Reworking an antibody interface against TusB

One aspartate on a helix of TusB, a protein from Vibrionaceae, stands out at this site: two arginines, a lysine and a tyrosine from the starting antibody Fv all converge on it.

Target sequence: MLHIVKSLNKLDLALQYRLNGDDILLVESATYAGNPKYYRHALLKRVLDNVFLLEEDVIARGILNLISDHISLISFDDFVELTAKHAQSISW

Starting Fv: VH: QVHLQQSGAELMKPGASVKISCKATGYFLRGRRMEWVKQRPGHGLEWLGEIVPGRGTIHYNEKFKGKATFTTDTSSNTAYMQLSSLTSEDSAVYYCSRNDDESGKGYWGQGTSVTVSS VL: DIVMTQATPSIPVTPGESVSISCRSNKSLVDSDGNNRLYWFLQRPGQSPRLLIFRASDRASGVPDRFSGSGSGTAFTLRISRVEAADVGIYFCLQTLEKPKTFGAGTKLELK

This is the structural model for those sequences.
């Protein structure tokens, strides 16, 4: 399953629903969770290989230089491939 | 599962150039730091530098600046290192690696042996 | 550049023994967040290096608890309790505080 997280206040709930093998895509304001200085960034540690940031949103928000270099950025084209990998998606 | 698959062994002449590939599977390279390491008998391990694909960030070990060049092709999820003007001192095993002090996970390619013959 | 010293190039060991491997830096490895920027790796014969310890004392994923890292600042120790035959190989420390990142010369663990 792909979890698309749009806001920071939904991240905890998305993580609670996540099963092994699920991917998490952070978009919009939720992209800030990719910053190691974000006080809840540590929630991502165990799942970091399955966390993705939408590159367009990171750039649009001017936070590219703040994002951990241990989290994948994806373009819109990569997002299409990521959604094709999973049978279902859920938005938060 | 994350895996780094490197290109095969290379037998090269002095003065030539060689390009080593490192194909990542199980994750997207874009945005994630990739490192290159050299290993010669008697010289241990040497860090050549790092690249963060898609962020424009490249740091070379000054000792290898001009010798090693890092590139990536994010569409094929592959990192490359080119070695130029080869000498016998470039004969070594070369690794791509990703070591993460946030998650505590480390991944290394199987290594690529480069041999520069006289 | 930060110099990493592993003073002992080789340690002979019998399975079941405990062993300590030392690594020293010529500069403190403590970063601005208070973390020691030190890795330990094992390279078994014919294999790529494997991450054992990060941040001087944290075990990497899948590493048995008989491996433990300790130390801070400029002096670090990897302890291996109840050594097994599979533990033979070369142990490297790596500092990541400053670029270029630098390895120790390695300590080879050999069966007697």
């Amino acid at each position: 399953m792909l979890h698309i997280v749009k806001s920071l206040n939904k991240l905890d709930l998305a993580l609670q629903y996540r099963l092994n093998g699920d991917d998490i895509l952070l978009v919009e304001s939720a992209t800030y969770a990719g910053n190691p200085k974000y006080y809840r960034h540590a929630l991502l540690k165990r799942v970091l290989d399955n966390v993705f940031l939408l590159e367009e949103d990171v750039i649009a928000r001017g936070i590219l230089n703040l994002i951990s270099d241990h989290i994948s950025l994806i373009s819109f084209d990569d997002f299409v491939e990521l959604t094709a990998k999973h049978a279902q998606s859920i938005s938060w | 599962q994350v895996h780094l698959q490197q290109s095969g062994a290379e037998l090269m002449k002095p003065g030539a150039s060689v390009k080593i590939s490192c194909k990542a599977t199980g994750y997207f390279l874009r945005g994630r730091r990739m490192e290159w390491v050299k290993q010669r008998p008697g010289h241990g391990l040497e860090w050549l530098g790092e690249i963060v694909p898609g962020r424009g960030t490249i740091h070379y070990n000054e000792k290898f600046k001009g010798k090693a060049t890092f590139t990536t092709d994010t569409s094929s999820n592959t990192a490359y290192m080119q070695l130029s003007s080869l000498t016998s001192e470039d004969s070594a095993v070369y690794y791509c690696s990703r070591n993460d002090d946030e998650s505590g996970k480390g991944y290394w390619g199987q290594g690529t042996s480069v041999t520069v013959s006289s | 550049d930060i110099v990493m010293t592993q003073a002992t190039p080789s340690i002979p060991v019998t399975p079941g023994e405990s062993v300590s491997i030392s690594c020293r830096s010529n500069k403190s490895l403590v970063d601005s967040d208070g973390n020691n920027r030190l890795y330990w790796f094992l390279q078994r014969p014919g294999q790529s290096p494997r991450l054992l310890i990060f941040r001087a004392s944290d075990r990497a994923s899948g590493v048995p608890d008989r491996f433990s890292g300790s130390g801070s600042g400029t002096a670090f120790t990897l302890r291996i309790s109840r050594v097994e035959a599979a533990d033979v190989g070369i142990y490297f420390c790596l500092q990541t505080l400053e670029k270029p990142k630098t390895f120790g010369a390695g300590t080879k663990l050999e069966l007697k």

All structures and binding changes here come from computer predictions, and none has been measured at the bench. Numbering runs sequentially along each chain, with no antibody scheme. Replacements are always in the antibody, and three-letter residue names without a heavy or light label belong to TusB. Each mutant is built on and compared with the template, the best design so far.

1. The heavy chain takes tyrosine 27 to arginine, arginine 30 to asparagine, arginine 33 to glutamine and aspartate 100 to tyrosine. In order, the originals graze Ser72, pair with Glu55, pair with Asp69 and rest against His70. Computed binding goes down sharply, and no reliable pose emerges. Losing the salt bridges is a plausible cause, though no replacement is isolated.

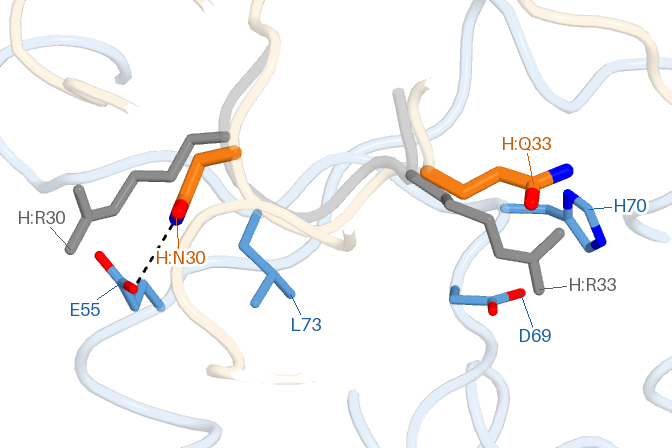
Heavy arginine 30 to asparagine and arginine 33 to glutamine near Glu55 and Asp69, with old side chains gray, new ones orange and target residues blue. The close-ups each come from a single predicted structure, whose polar contacts are dashed; the text follows the consensus of the predictions, so the two can differ.

2. The heavy replacements are glycine 54 to arginine, aspartate 100 to serine, glutamate 102 to phenylalanine and lysine 105 to asparagine. The glycine brushes Glu55, the aspartate touches His70, the glutamate hydrogen-bonds to His41 and Ser68, and the lysine pairs with Asp49. Predicted affinity is far lower. The antibody cannot be placed with confidence, perhaps because several polar anchors go at once.

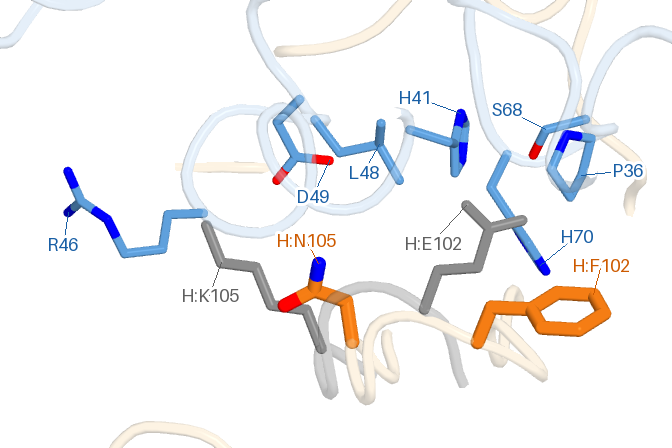
Heavy glutamate 102 to phenylalanine and lysine 105 to asparagine, overlaid on the template's pose near His41, Asp49 and Ser68.

3. Heavy arginine 55 to lysine changes a CDR-H2 residue lying against Leu64, Ile67, Asp69 and Leu73. Computed binding goes up, and this becomes the template. Lysine keeps the hydrogen bonds to the Ile67 and Ser68 backbone and adds a salt bridge to Asp69, so its shorter reach probably positions the charge better.

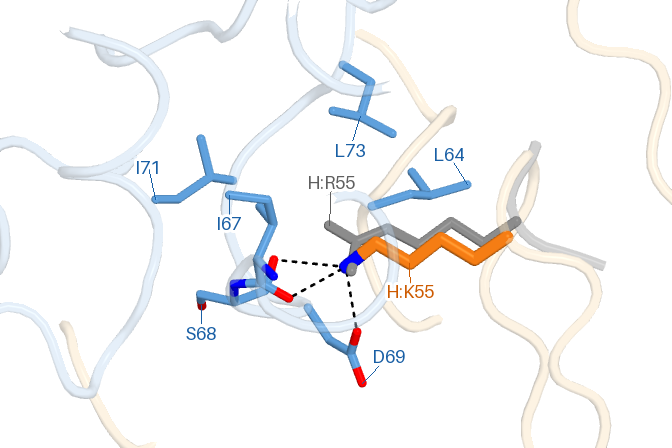
Heavy arginine 55 to lysine beside Ile67, Ser68 and Asp69.

4. Heavy aspartate 100 to asparagine neutralizes a CDR-H3 side chain resting on His70. Predicted affinity is lower. The His70 contact survives, while heavy Arg32 gains contacts and heavy Ser103 leaves Leu48. Since the shape hardly changes, the negative charge seems to matter.

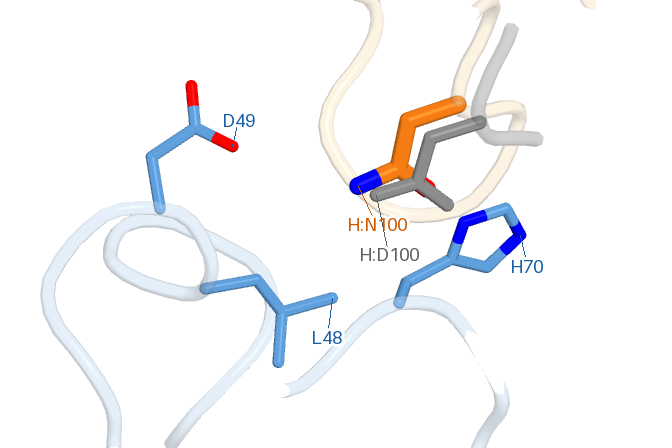
Heavy aspartate 100 to asparagine with Leu48, Asp49 and His70.

5. This mutant combines heavy phenylalanine 28 to tryptophan, arginine 32 to leucine, serine 103 to aspartate and lysine 105 to tyrosine. The phenylalanine lies on Phe52 and Ile74, the serine touches Leu48, and both basic residues pair with Asp49. The set is predicted to diminish binding greatly. Tryptophan and leucine retain packing, but Asp49 loses those salt bridges and faces heavy Asp103, which likely repels it.

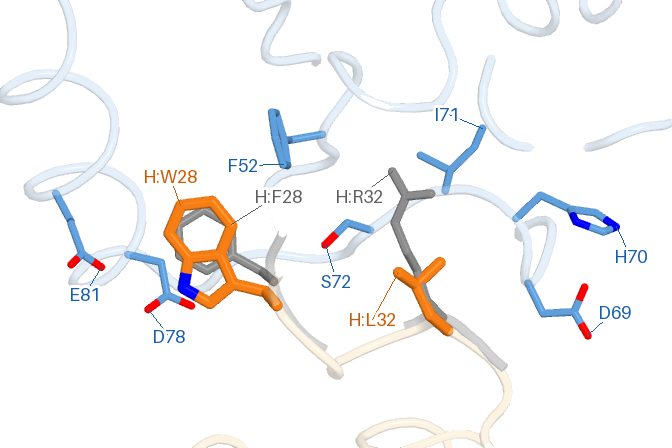
Heavy arginine 32 to leucine and phenylalanine 28 to tryptophan near Phe52, His70 and Ser72.

6. Heavy phenylalanine 28 to asparagine and arginine 32 to glutamine come with asparagine 99 to serine and aspartate 100 to glutamine. The ring covers Phe52 and Ile74, the arginine holds Asp49 and the Leu48 and His70 backbone, and the others border His70. Computed binding goes down steeply. Heavy Gln32 still reaches Ser72 but forms no salt bridge, and heavy Asn28 gives up the hydrophobic packing. Both losses may contribute.

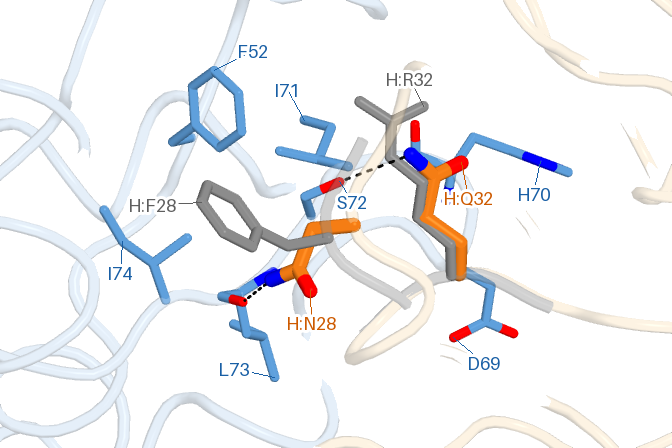
Heavy arginine 32 to glutamine and phenylalanine 28 to asparagine along Ile71, Ser72 and Leu73.

7. The heavy chain gets arginine 30 to alanine, arginine 32 to lysine, lysine 55 to arginine and tyrosine 107 to phenylalanine. The basic residues pair with Glu55, Asp49 and Asp69 respectively, and the tyrosine hydrogen-bonds to Asp49. Predicted affinity is lower. The pose shifts and those salt bridges disappear, suggesting that a charge needs the right geometry too.

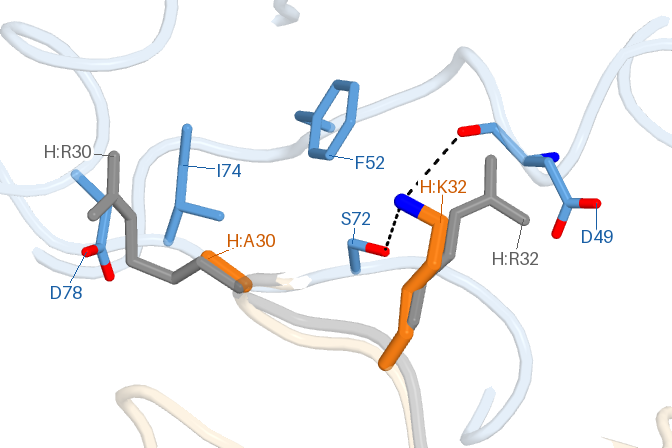
Heavy arginine 32 to lysine and arginine 30 to alanine near Asp49 and Asp78, with the template overlaid on the mutant's pose.

8. Heavy aspartate 100 to tyrosine, now alone, puts a ring where the acid touches His70. Computed binding goes down. Tyrosine adds Leu48 packing and a hydrogen bond to Asp49, but neighboring antibody residues lose hydrogen bonds to His70 and Ser68. As with asparagine, the missing charge may be responsible.

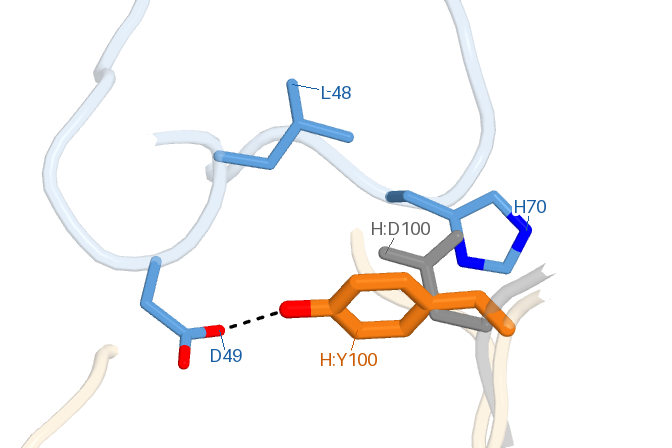
Heavy aspartate 100 to tyrosine among Leu48, Asp49 and His70.

9. Heavy glycine 31 to leucine adds a side chain where CDR-H1 skims Ser68 through Ile71 and Leu73. Predicted affinity is much lower, with no dependable pose. There is probably too little room for leucine this close to the target.

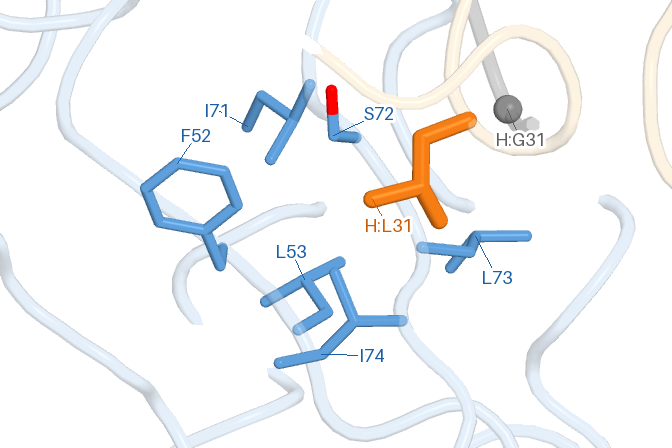
Heavy glycine 31 to leucine, overlaid on the template's pose beside Ile71, Ser72 and Leu73.

10. Heavy arginine 30 to methionine and arginine 32 to glycine join asparagine 99 to arginine and aspartate 100 to lysine. The original arginines pair with Glu55 and Asp49, and the other residues adjoin His70. Computed binding goes down a long way, and the placement is uncertain. New positive charges in CDR-H3 apparently cannot stand in for those removed from CDR-H1.

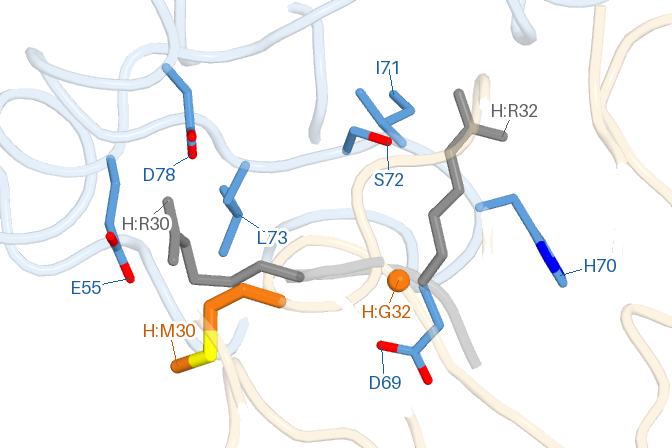
Heavy arginine 32 to glycine and arginine 30 to methionine, overlaid on the template's pose near Glu55 and His70.

11. Heavy glutamate 102 to tyrosine replaces a hydrogen-bond partner of His41 and Ser68. This is predicted to diminish binding. The ring leans on Lys45 and Leu48 but makes neither bond, so this spot seems to prefer a carboxylate.

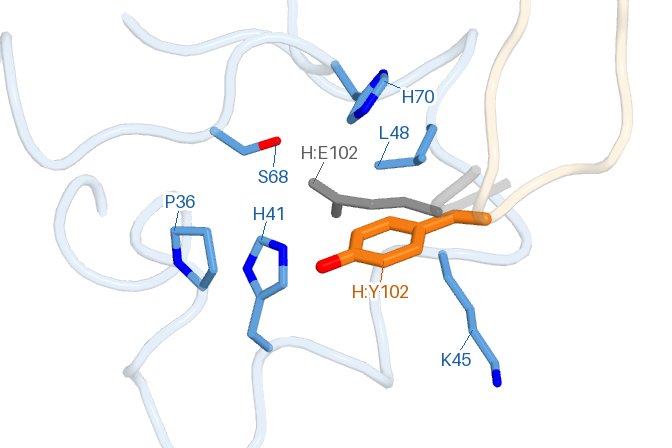
Heavy glutamate 102 to tyrosine with His41, Lys45, Leu48 and Ser68.

12. The heavy replacements are tyrosine 27 to glutamate, lysine 55 to arginine, aspartate 101 to serine and serine 103 to asparagine. The originals respectively graze Ser72, pair with Asp69, brush His70 and touch Leu48. Predicted affinity is lower. Heavy Asn103 hydrogen-bonds to Asp49, but heavy Arg98 loses its salt bridge there and heavy Arg55 makes none with Asp69, plausibly a poor trade.

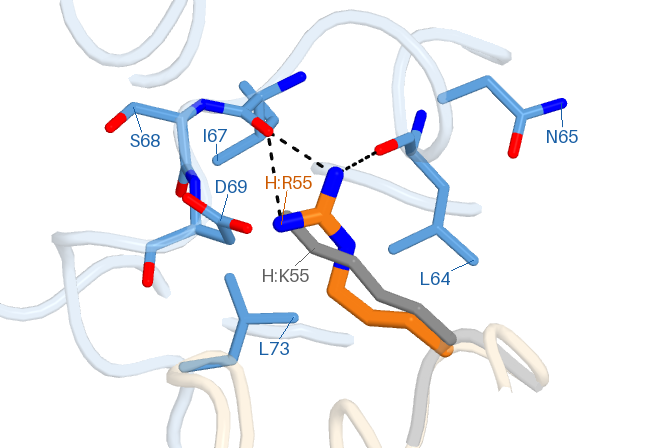
Heavy lysine 55 to arginine beside Leu64, Ile67 and Asp69.

13. Heavy phenylalanine 28 to lysine removes the ring from Phe52 and Ile74. Computed binding is essentially unchanged, and the template stays. A new salt bridge to Asp78 appears to offset the lost packing.

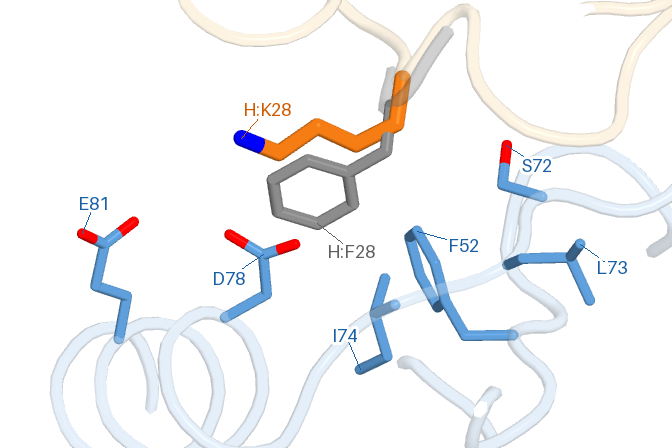
Heavy phenylalanine 28 to lysine near Phe52, Ile74 and Asp78.

14. The heavy chain takes glycine 31 to serine, arginine 32 to tryptophan, arginine 98 to glutamine and serine 103 to arginine. The glycine skims the His70 loop, both arginines pair with Asp49, and the serine touches Leu48. Predicted affinity is far lower. Heavy Arg103 picks up Asp49, but heavy Trp32 and heavy Gln98 find no lasting contact and the pose moves. Lost backbone hydrogen bonds to Ser72 and Asp69 suggest that CDR-H1 is unseated.

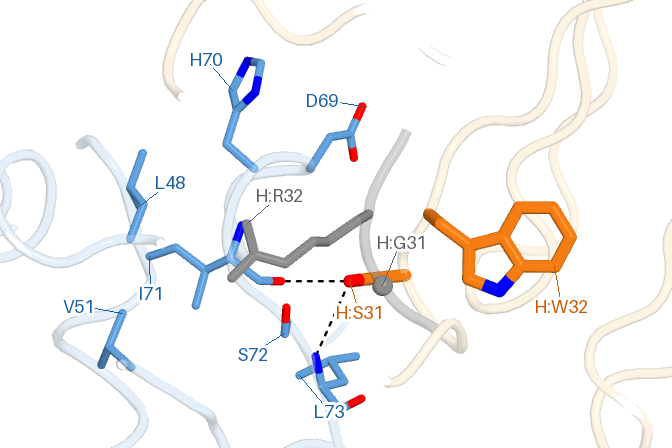
Heavy arginine 32 to tryptophan and glycine 31 to serine around His70, Ile71 and Leu73.

15. Heavy phenylalanine 28 to arginine and aspartate 101 to glutamate accompany light arginine 55 to asparagine and lysine 101 to tyrosine. The phenylalanine covers Phe52 and Ile74, the aspartate brushes His70, light Arg55 sits near Lys45, and light Lys101 has no stable contact. The combination is predicted to boost binding and becomes the template. Heavy Arg28 both lies on Phe52 and pairs with Asp78, heavy Glu101 hydrogen-bonds to His70, and the like charge near Lys45 is gone. Any of these may help, although heavy Arg33 loses its Asp69 salt bridge.

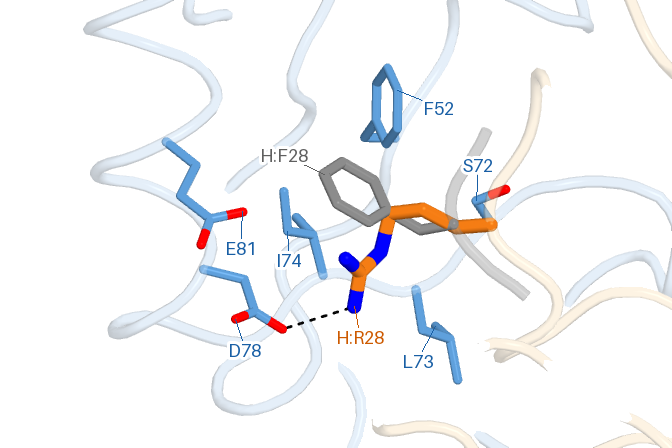
Heavy phenylalanine 28 to arginine near Phe52, Ile74 and Asp78.

16. Heavy tyrosine 107 to threonine shrinks a residue that now only grazes Asp49. Computed binding goes up, and the replacement is kept. Threonine has no persistent target contact. Heavy Arg28 gains packing against Ser72 and Ile74 while heavy Arg32 loses some hydrogen bonds, so the contacts do not clearly explain the gain.

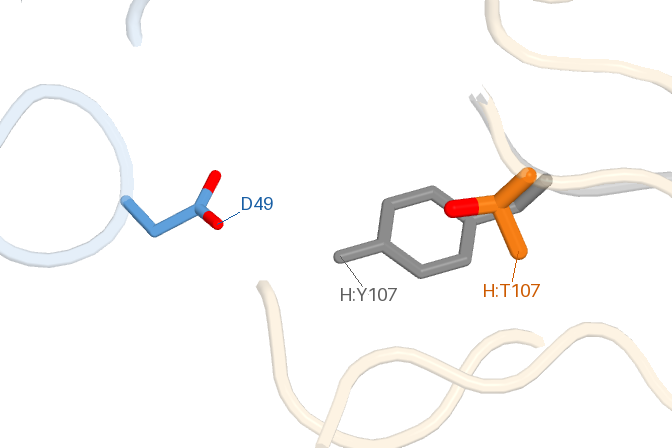
Heavy tyrosine 107 to threonine with Asp49.

Mutant 16 is the best design overall, with far higher predicted affinity than the start and a confidently modelled interface. It carries heavy Arg28, heavy Lys55, heavy Glu101, heavy Thr107, light Asn55 and light Tyr101.

Final Fv: VH: QVHLQQSGAELMKPGASVKISCKATGYRLRGRRMEWVKQRPGHGLEWLGEIVPGKGTIHYNEKFKGKATFTTDTSSNTAYMQLSSLTSEDSAVYYCSRNDEESGKGTWGQGTSVTVSS VL: DIVMTQATPSIPVTPGESVSISCRSNKSLVDSDGNNRLYWFLQRPGQSPRLLIFNASDRASGVPDRFSGSGSGTAFTLRISRVEAADVGIYFCLQTLEKPYTFGAGTKLELK

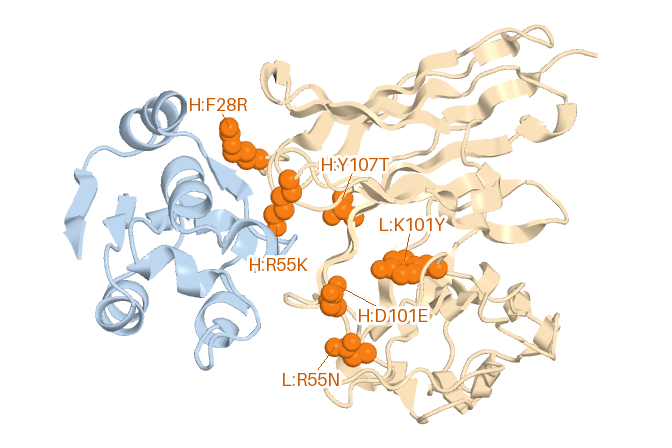
The whole final complex, with TusB pale blue, the antibody pale orange and side chains that differ from the start as orange spheres.

The predictions favor a heavy chain that meets TusB's acidic residues with well-placed positive charges. Heavy Arg32, heavy Arg98 and heavy Lys105 surround Asp49, heavy Arg30 takes Glu55, and lysine suits Asp69 better than arginine at heavy position 55. Heavy position 28 accepts either packing against Phe52 or a charge for Asp78, and arginine supplies both, though it is never tested alone.

Around His70 and His41, the predictions favor acidic side chains at heavy positions 100 to 102, with direct evidence at 100 and 102. They also favor glycine at heavy position 31, where CDR-H1 hugs the target, and threonine over tyrosine at heavy position 107. They disfavor crowding that glycine site, exchanging the CDR-H3 acids for aromatic rings, and removing several salt bridges together.